Designing a minibinder for a Colwellia STAS/SEC14 domain-containing protein

The target is a STAS/SEC14 domain-containing protein from an unclassified Colwellia.

Target sequence: MKHQLSFATVNVLSDGIAEIIITEGIEVSMEMLDEFDAFLSQHLSDHFALLINKVHSYNYTFEAKMTMASHENLIAIAVIVYKEADKKIINDVMALRAIDDWNLKTFSALELGWQQGYDWLQTELDLLVI

Starting binder sequence: SKRRTTEDYTYLDEEAQEEFTAEYNKLAAEFFELKRKGASVEDIAKVLKKLVKLYKRYFPLQYKKAIKEFKIQLKKVGGSEEDLEYLDKV

Predicted structure:
């Protein structure tokens, strides 16, 4: 089910999995993060996972980098990458958030990465059978 | 202006970003060293509280998001609910 935010399209793919596609050229601010966080709270009530599709180029403010993905119920992040520069950006953010120890994997869109990322997220959610 | 403050957020200029990052990296190194040594929950909680205080100092309007993540890390090393409440006292 597709939803439009001010800066991104969010697709609820299954129970507990959301894909986000940020609009080309956006610099994600704290206000945009709060918009996304409100969406997640409204549509995802338990443990959930994110599929981040980096088909477009975008950045984060420093403050957004230091506060994003701070959800106690967020258990896994799959990042679909389209170019080598995306990998460096992700690694730099992970270094800034090293203590958070995100369960994050990158998948190459050129190697069926979208489906591999989705399947991995589903596996991670299935491990939390309660 | 390289810094903006809204009703709900503080944005840092480049100098403040560098100061925050340097202190964060120092505390992160301490946190990982304690984990490597098998240090007590109490010792790890003290370092995590310093991180909460660092976030509060630089992001006074939004730091509470960071407390949740540090509580998760403390719980992973065996922190009790009392240990988690220790992080709220800043």
């Amino acid at each position: 089910m597709k939803h439009q935010l001010s800066f991104a399209t969010v697709n609820v793919l299954s129970d507990g999995i959301a894909e986000i596609i940020i609009t080309e050229g956006i610099e994600v601010s704290m206000e945009m993060l709060d918009e996304f966080d409100a969406f997640l709270s409204q549509h995802l009530s338990d443990h959930f996972a994110l599929l981040i599709n980096k088909v477009h180029s975008y950045n984060y403010t420093f403050e957004a980098k230091m506060t994003m993905a701070s959800h106690e119920n967020l258990i896994a992040i799959a990042v679909i990458v389209y170019k080598e520069a995306d990998k460096k950006i992700i690694n730099d953010v992970m270094a800034l958030r090293a203590i958070d120890d995100w369960n994050l994997k990158t998948f190459s869109a050129l190697e069926l990465g979208w489906q591999q990322g989705y399947d991995w997220l589903q596996t991670e959610l299935d491990l939390l059978v309660i | 202006s390289k810094r903006r403050t809204t009703e709900d957020y503080t944005y840092l200029d480049e100098e403040a970003q560098e100061e925050f990052t340097a202190e964060y990296n120092k505390l992160a190194a301490e946190f990982f060293e304690l984990k490597r040594k098998g240090a007590s929950v109490e010792d790890i909680a003290k370092v995590l509280k310093k991180l909460v205080k660092l976030y509060k100092r630089y992001f006074p309007l939004q730091y509470k998001k960071a407390i949740k993540e540090f509580k998760i890390q403390l719980k992973k090393v065996g922190g009790s609910e009392e240990d988690l409440e220790y992080l709220d006292k800043v």

All structures and outcomes here come from computer prediction, and no binding has been measured.

1. Q: The starting design is the reference, meaning the best binder so far. Its Phe31, in helix 1, rests against target Ile99. What does the replacement Phe31Asp do? A: Predicted affinity is lower. Asp31 still reaches Ile99, but binder Phe32 and Leu51 lose touch with it, and Phe32 also leaves target Ala98. A short, charged side chain is probably a poor cover for this hydrophobic spot.

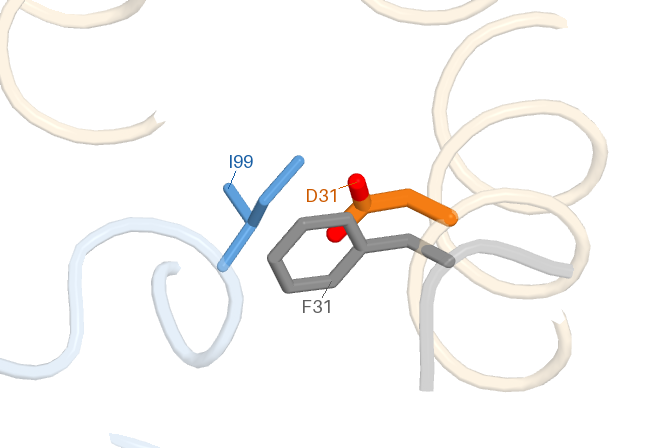
Phe31Asp beside target Ile99, with the old side chain in gray, the new one in orange and target residues in blue. Throughout, dashed lines are the polar contacts of just the one model drawn; a bond that most other predictions lack is treated as absent in the text.

2. Q: Binder Leu51, in helix 2, also touches target Ile99. How does Leu51Phe compare? A: Predicted affinity is about the same. The ring keeps that contact while binder Ala28 loses its own, so the extra bulk may only redistribute the packing.

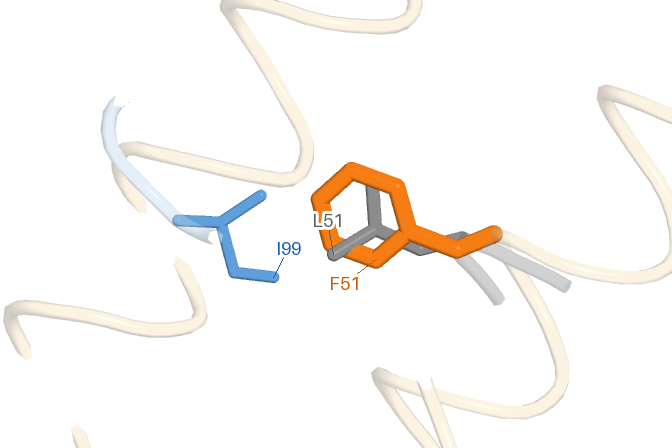
Leu51Phe with target Ile99.

3. Q: Phe32, in binder helix 1, lies against target Ala98 and Ile99. What follows from Phe32Ala? A: There is little change in predicted affinity. Ala32 makes no lasting contact, and a few others disappear, including the hydrogen bond from binder Tyr55 to the backbone of target Met66. The ring seems to contribute little overall.

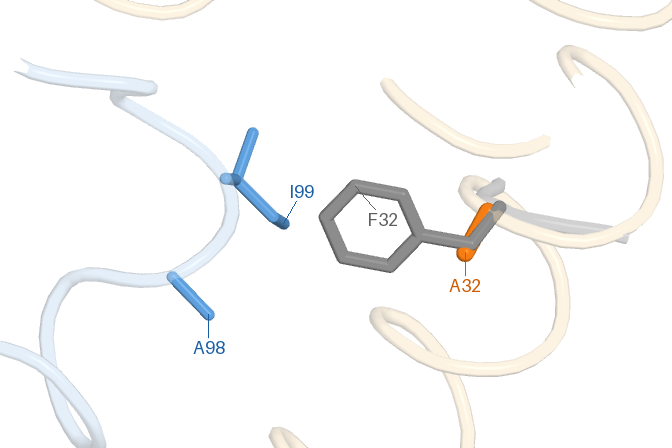
Phe32Ala with target Ala98 and Ile99.

4. Q: What if the same Phe32, beside target Ala98 and Ile99, is enlarged by Phe32Trp? A: Predicted affinity again holds level. Trp32 touches Ile99 and hydrogen-bonds to the Ala98 backbone. Binder Lys76 gains a salt bridge to target Asp101, while binder Gln73 loses its bond to the target Asp100 backbone, so gains and losses may cancel.

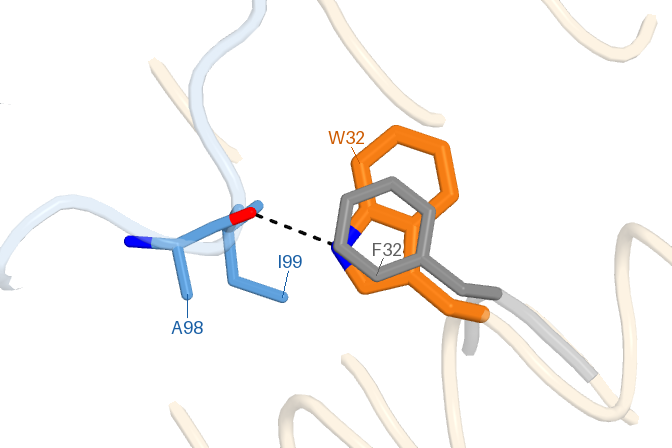
Phe32Trp with target Ala98 and Ile99.

5. Q: Gln73, in binder helix 3, contacts target Ile99 and hydrogen-bonds to the Asp100 backbone. What is the effect of Gln73Phe? A: This step gives lower predicted affinity. Phe73 finds no stable partner, although binder Glu69 now touches target Ser70. A flexible polar side chain probably suits this acidic edge better than a rigid ring.

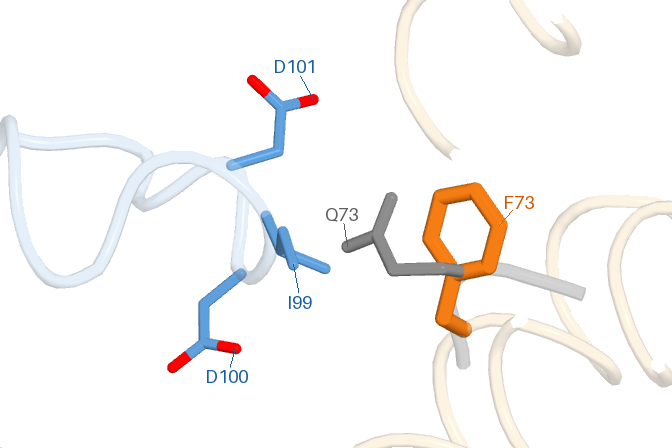
Gln73Phe with target Ile99, Asp100 and Asp101.

6. Q: Ala28, in binder helix 1, touches target Ile99 with its methyl group. How does Ala28Gln fare? A: Predicted affinity is higher, and this design becomes the reference. Gln28 stays against Ile99 and hydrogen-bonds to the backbone of both Ala98 and Ile99. Reaching backbone groups that alanine cannot engage apparently outweighs the loss of the Ile99 contacts from binder Tyr24 and Leu51.

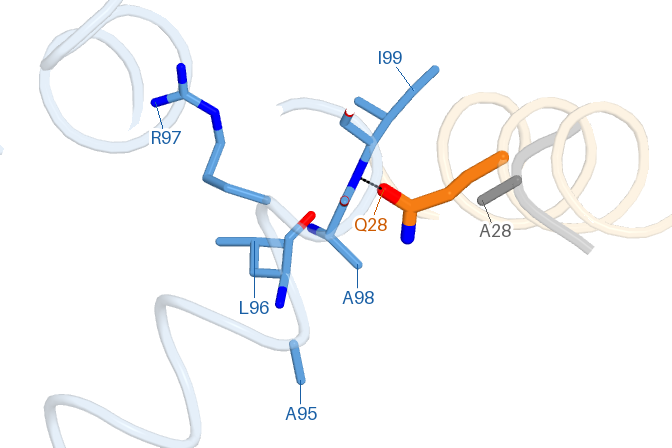
Ala28Gln with the target stretch from Ala95 to Ile99.

7. Q: With Gln28 in place, binder Phe32 still meets target Ala98 and Ile99. What does Phe32Tyr bring? A: It brings lower predicted affinity. Tyr32 keeps both contacts and adds hydrogen bonds to the backbone of those residues, so the contacts do not explain the decline.

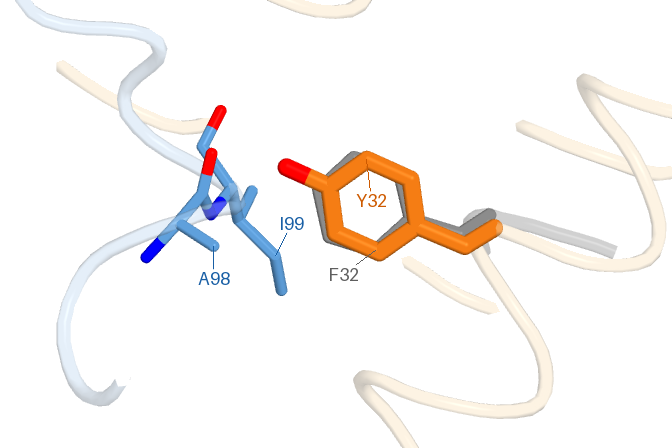
Phe32Tyr with target Ala98 and Ile99.

8. Q: Glu69, in binder helix 3, sits against target Asp100, which is also negatively charged. What happens with Glu69Arg? A: Predicted affinity is much higher, and the reference now carries Ala28Gln/Glu69Arg. Arg69 forms a salt bridge with Asp100, hydrogen-bonds to the target Met66 backbone and touches target Ser70 and Arg97. Binder Gln28 gains a bond to the target Ala95 backbone, and binder Tyr24 gains contact with target Leu96. Turning repulsion into attraction is the likely main cause, evidently enough to offset the nearby positive charge of Arg97 and the loss of binder Gln73's backbone bonds.

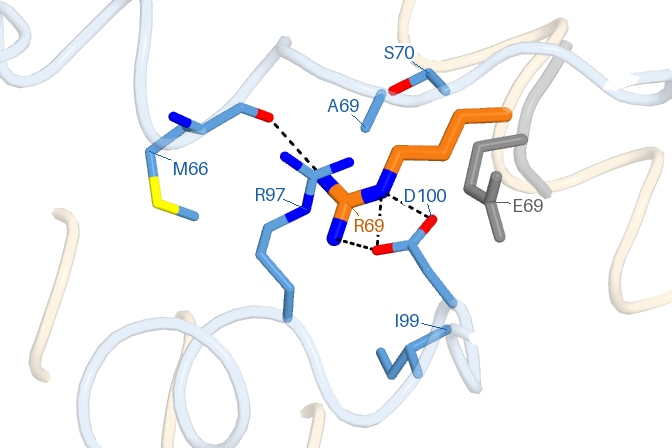
Glu69Arg with target Met66, Ala69, Ser70, Arg97, Ile99 and Asp100.

9. Q: Lys65, in binder helix 3, touches target Met30 and forms a salt bridge with Asp34. Does Lys65Arg change anything? A: Predicted affinity stays much as it was. Arg65 makes the same contacts, suggesting that either positive side chain serves. Binder Gln28 loses its bond to target Ala98 at no evident cost.

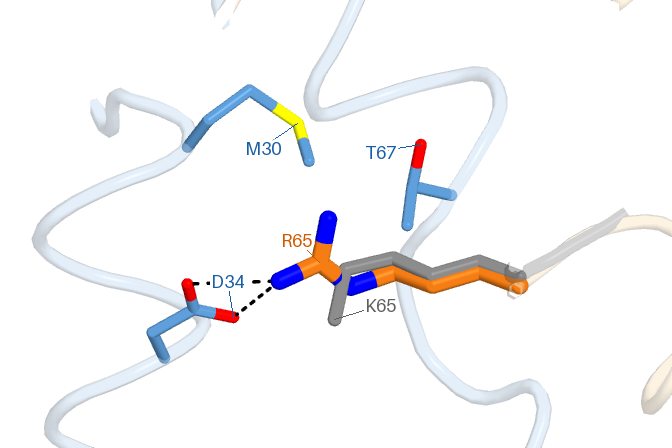
Lys65Arg with target Met30, Asp34 and Thr67.

10. Q: Thr6, in the binder's opening loop, only grazes target Glu31. What comes of Thr6Ser? A: The step leaves predicted affinity essentially unchanged. Ser6 is just as peripheral, so the missing methyl group probably had little to do.

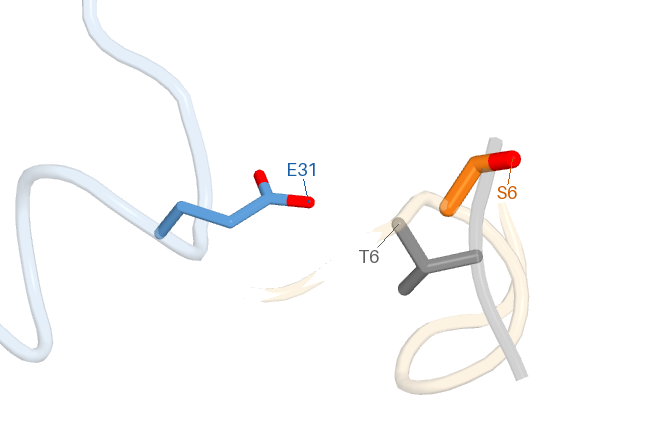
Thr6Ser with target Glu31.

11. Q: Asn25, in binder helix 1, makes only glancing contact with target Leu96. How does Asn25Ile turn out? A: No clear shift in predicted affinity appears. Ile25 holds no contact with the target, and binder Gln28 loses its bonds to target Ala98 and Ile99. Position 25 seems too far out for a hydrophobic side chain to profit from Leu96.

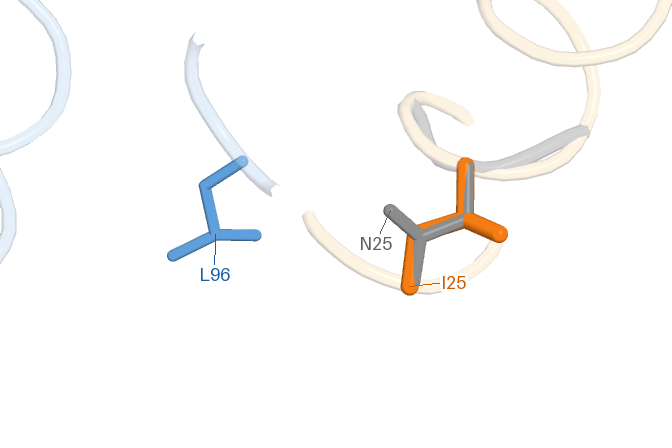
Asn25Ile with target Leu96.

12. Q: Binder Gln28 touches target Ile99 and hydrogen-bonds to the backbone of Ala95, Ala98 and Ile99. What does Gln28Trp do? A: The result is lower predicted affinity. Trp28 lies against Ala98 and Ile99 but makes none of those bonds. Binder Gln73 trades its Ile99 packing for backbone bonds, and binder Thr6 bonds to target Glu31, without making up the difference. Since glutamine outperforms both alanine and tryptophan, position 28 appears to reward backbone hydrogen bonding more than bulk.

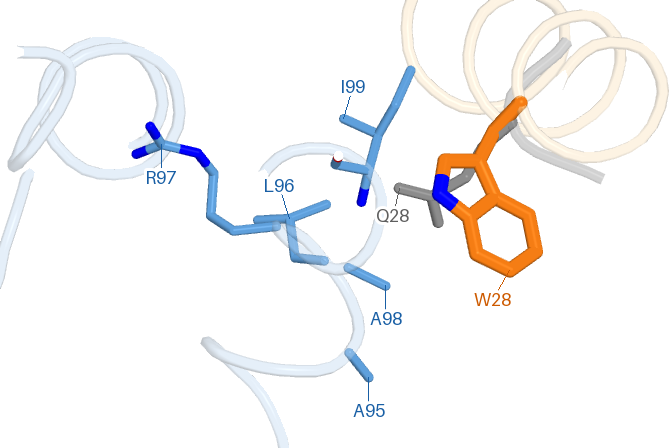
Gln28Trp with the target stretch from Ala95 to Ile99.

13. Q: Binder Phe31 still covers target Ile99. How does Phe31Tyr compare? A: The two are about equal in predicted affinity. Tyr31 keeps the contact, though binder Gln28 loses its bonds to target Ala98 and Ile99. Set beside Phe31Asp, this suggests that a large nonpolar surface matters here and an added hydroxyl is tolerated.

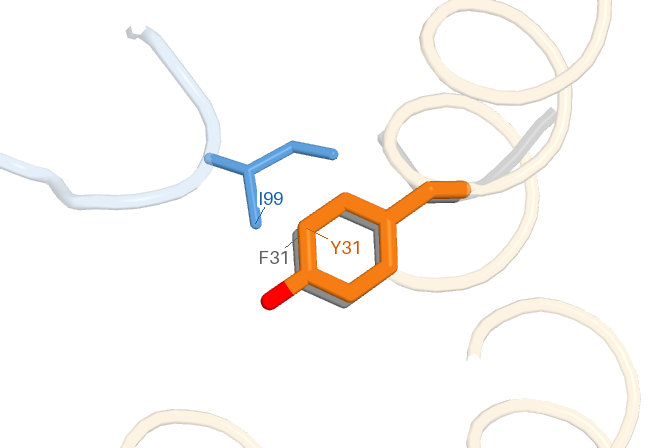
Phe31Tyr with target Ile99.

14. Q: In the reference, binder Phe32 remains against target Ala98 and Ile99. What is the outcome of Phe32Leu? A: Predicted affinity is higher, making Ala28Gln/Phe32Leu/Glu69Arg the reference. Leu32 touches only Ala98, while binder Tyr24 regains Ile99 and binder Gln28 settles against Ala98. Leucine may leave its neighbours more room than the aromatic rings do while keeping a contact that alanine cannot. That reading is tentative, because the other replacements here were made in earlier references.

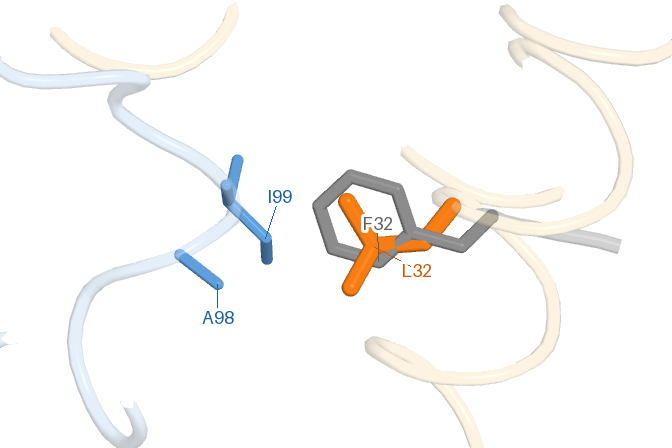
Phe32Leu with target Ala98 and Ile99.

15. Q: Tyr24, in binder helix 1, contacts target Met66, Leu96 and Ile99 and hydrogen-bonds to the Leu96 backbone. What does Tyr24Trp yield? A: Predicted affinity hardly moves. Trp24 keeps the bond and the Met66 and Ile99 contacts, but not the packing against Leu96. Binder Tyr55 bonds to the Met66 backbone, and binder Lys65 leaves target Met30. Either ring can apparently supply both a hydrophobic face and a hydrogen bond donor.

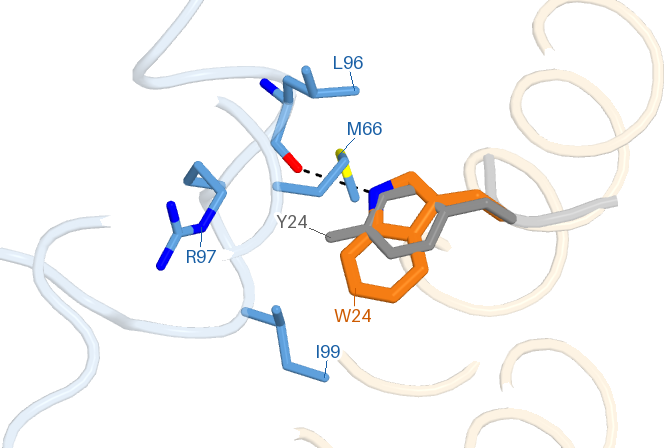
Tyr24Trp with target Met66, Leu96, Arg97 and Ile99.

16. Q: Binder Asn25 just brushes target Leu96. What about Asn25Gln? A: Predicted affinity is similar to that of the reference. The longer amide still scarcely reaches Leu96, while binder Tyr24 loses its packing there and binder Tyr9 its packing against target Asp34. As with isoleucine, the position seems too peripheral to matter much.

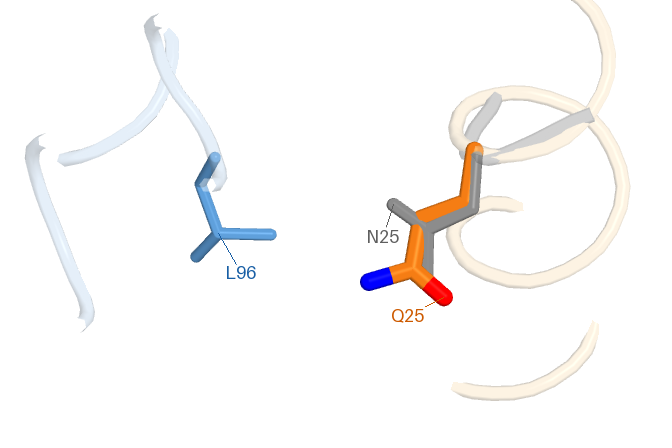
Asn25Gln with target Leu96.

The best design overall is Ala28Gln/Phe32Leu/Glu69Arg, from step 14. Its predicted affinity is much higher than that of the starting design, and its interface is modelled with confidence.

Final binder sequence: SKRRTTEDYTYLDEEAQEEFTAEYNKLQAEFLELKRKGASVEDIAKVLKKLVKLYKRYFPLQYKKAIKRFKIQLKKVGGSEEDLEYLDKV

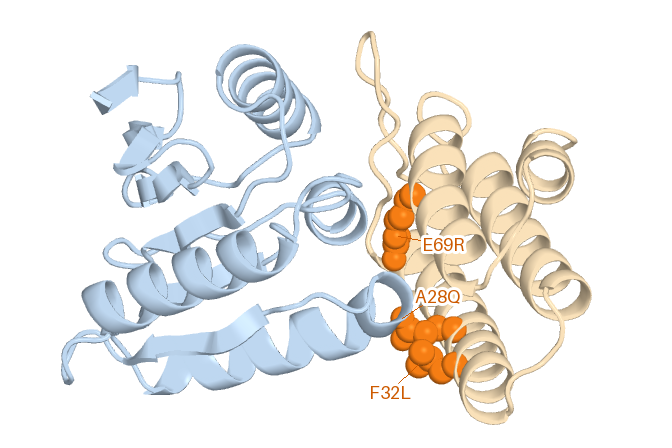
The final complex, with the target in pale blue, the binder in pale orange and the side chains that differ from the start as orange spheres.

The predictions favor a binder that surrounds target Ile99 with nonpolar surface while satisfying the backbone and charges nearby. The largest gain comes from arginine at binder position 69, facing target Asp100. Position 28 favors glutamine, which bonds to the target backbone from Ala95 to Ile99, and position 32 favors leucine against target Ala98. Phenylalanine or tyrosine suits position 31, tyrosine or tryptophan suits 24, and glutamine is worth keeping at 73.

On the other side of the site, either lysine or arginine at binder position 65 pairs with target Asp34. Binder Tyr9, Tyr11, Leu12, Gln17, Phe20 and Phe59 cover the patch around target Met30, Glu31, Phe62 and Glu63, and binder Phe70 adds to the cover on Ile99, but none of these is varied, so their preferences are untested. The replacements tried at binder positions 6, 25 and 51 make little difference.

The predictions disfavor glutamate at binder position 69, aspartate at 31, tryptophan at 28, tyrosine at 32 and phenylalanine at 73. Extra bulk brings no gain in these steps, and added hydrogen bonds do not by themselves ensure higher predicted affinity.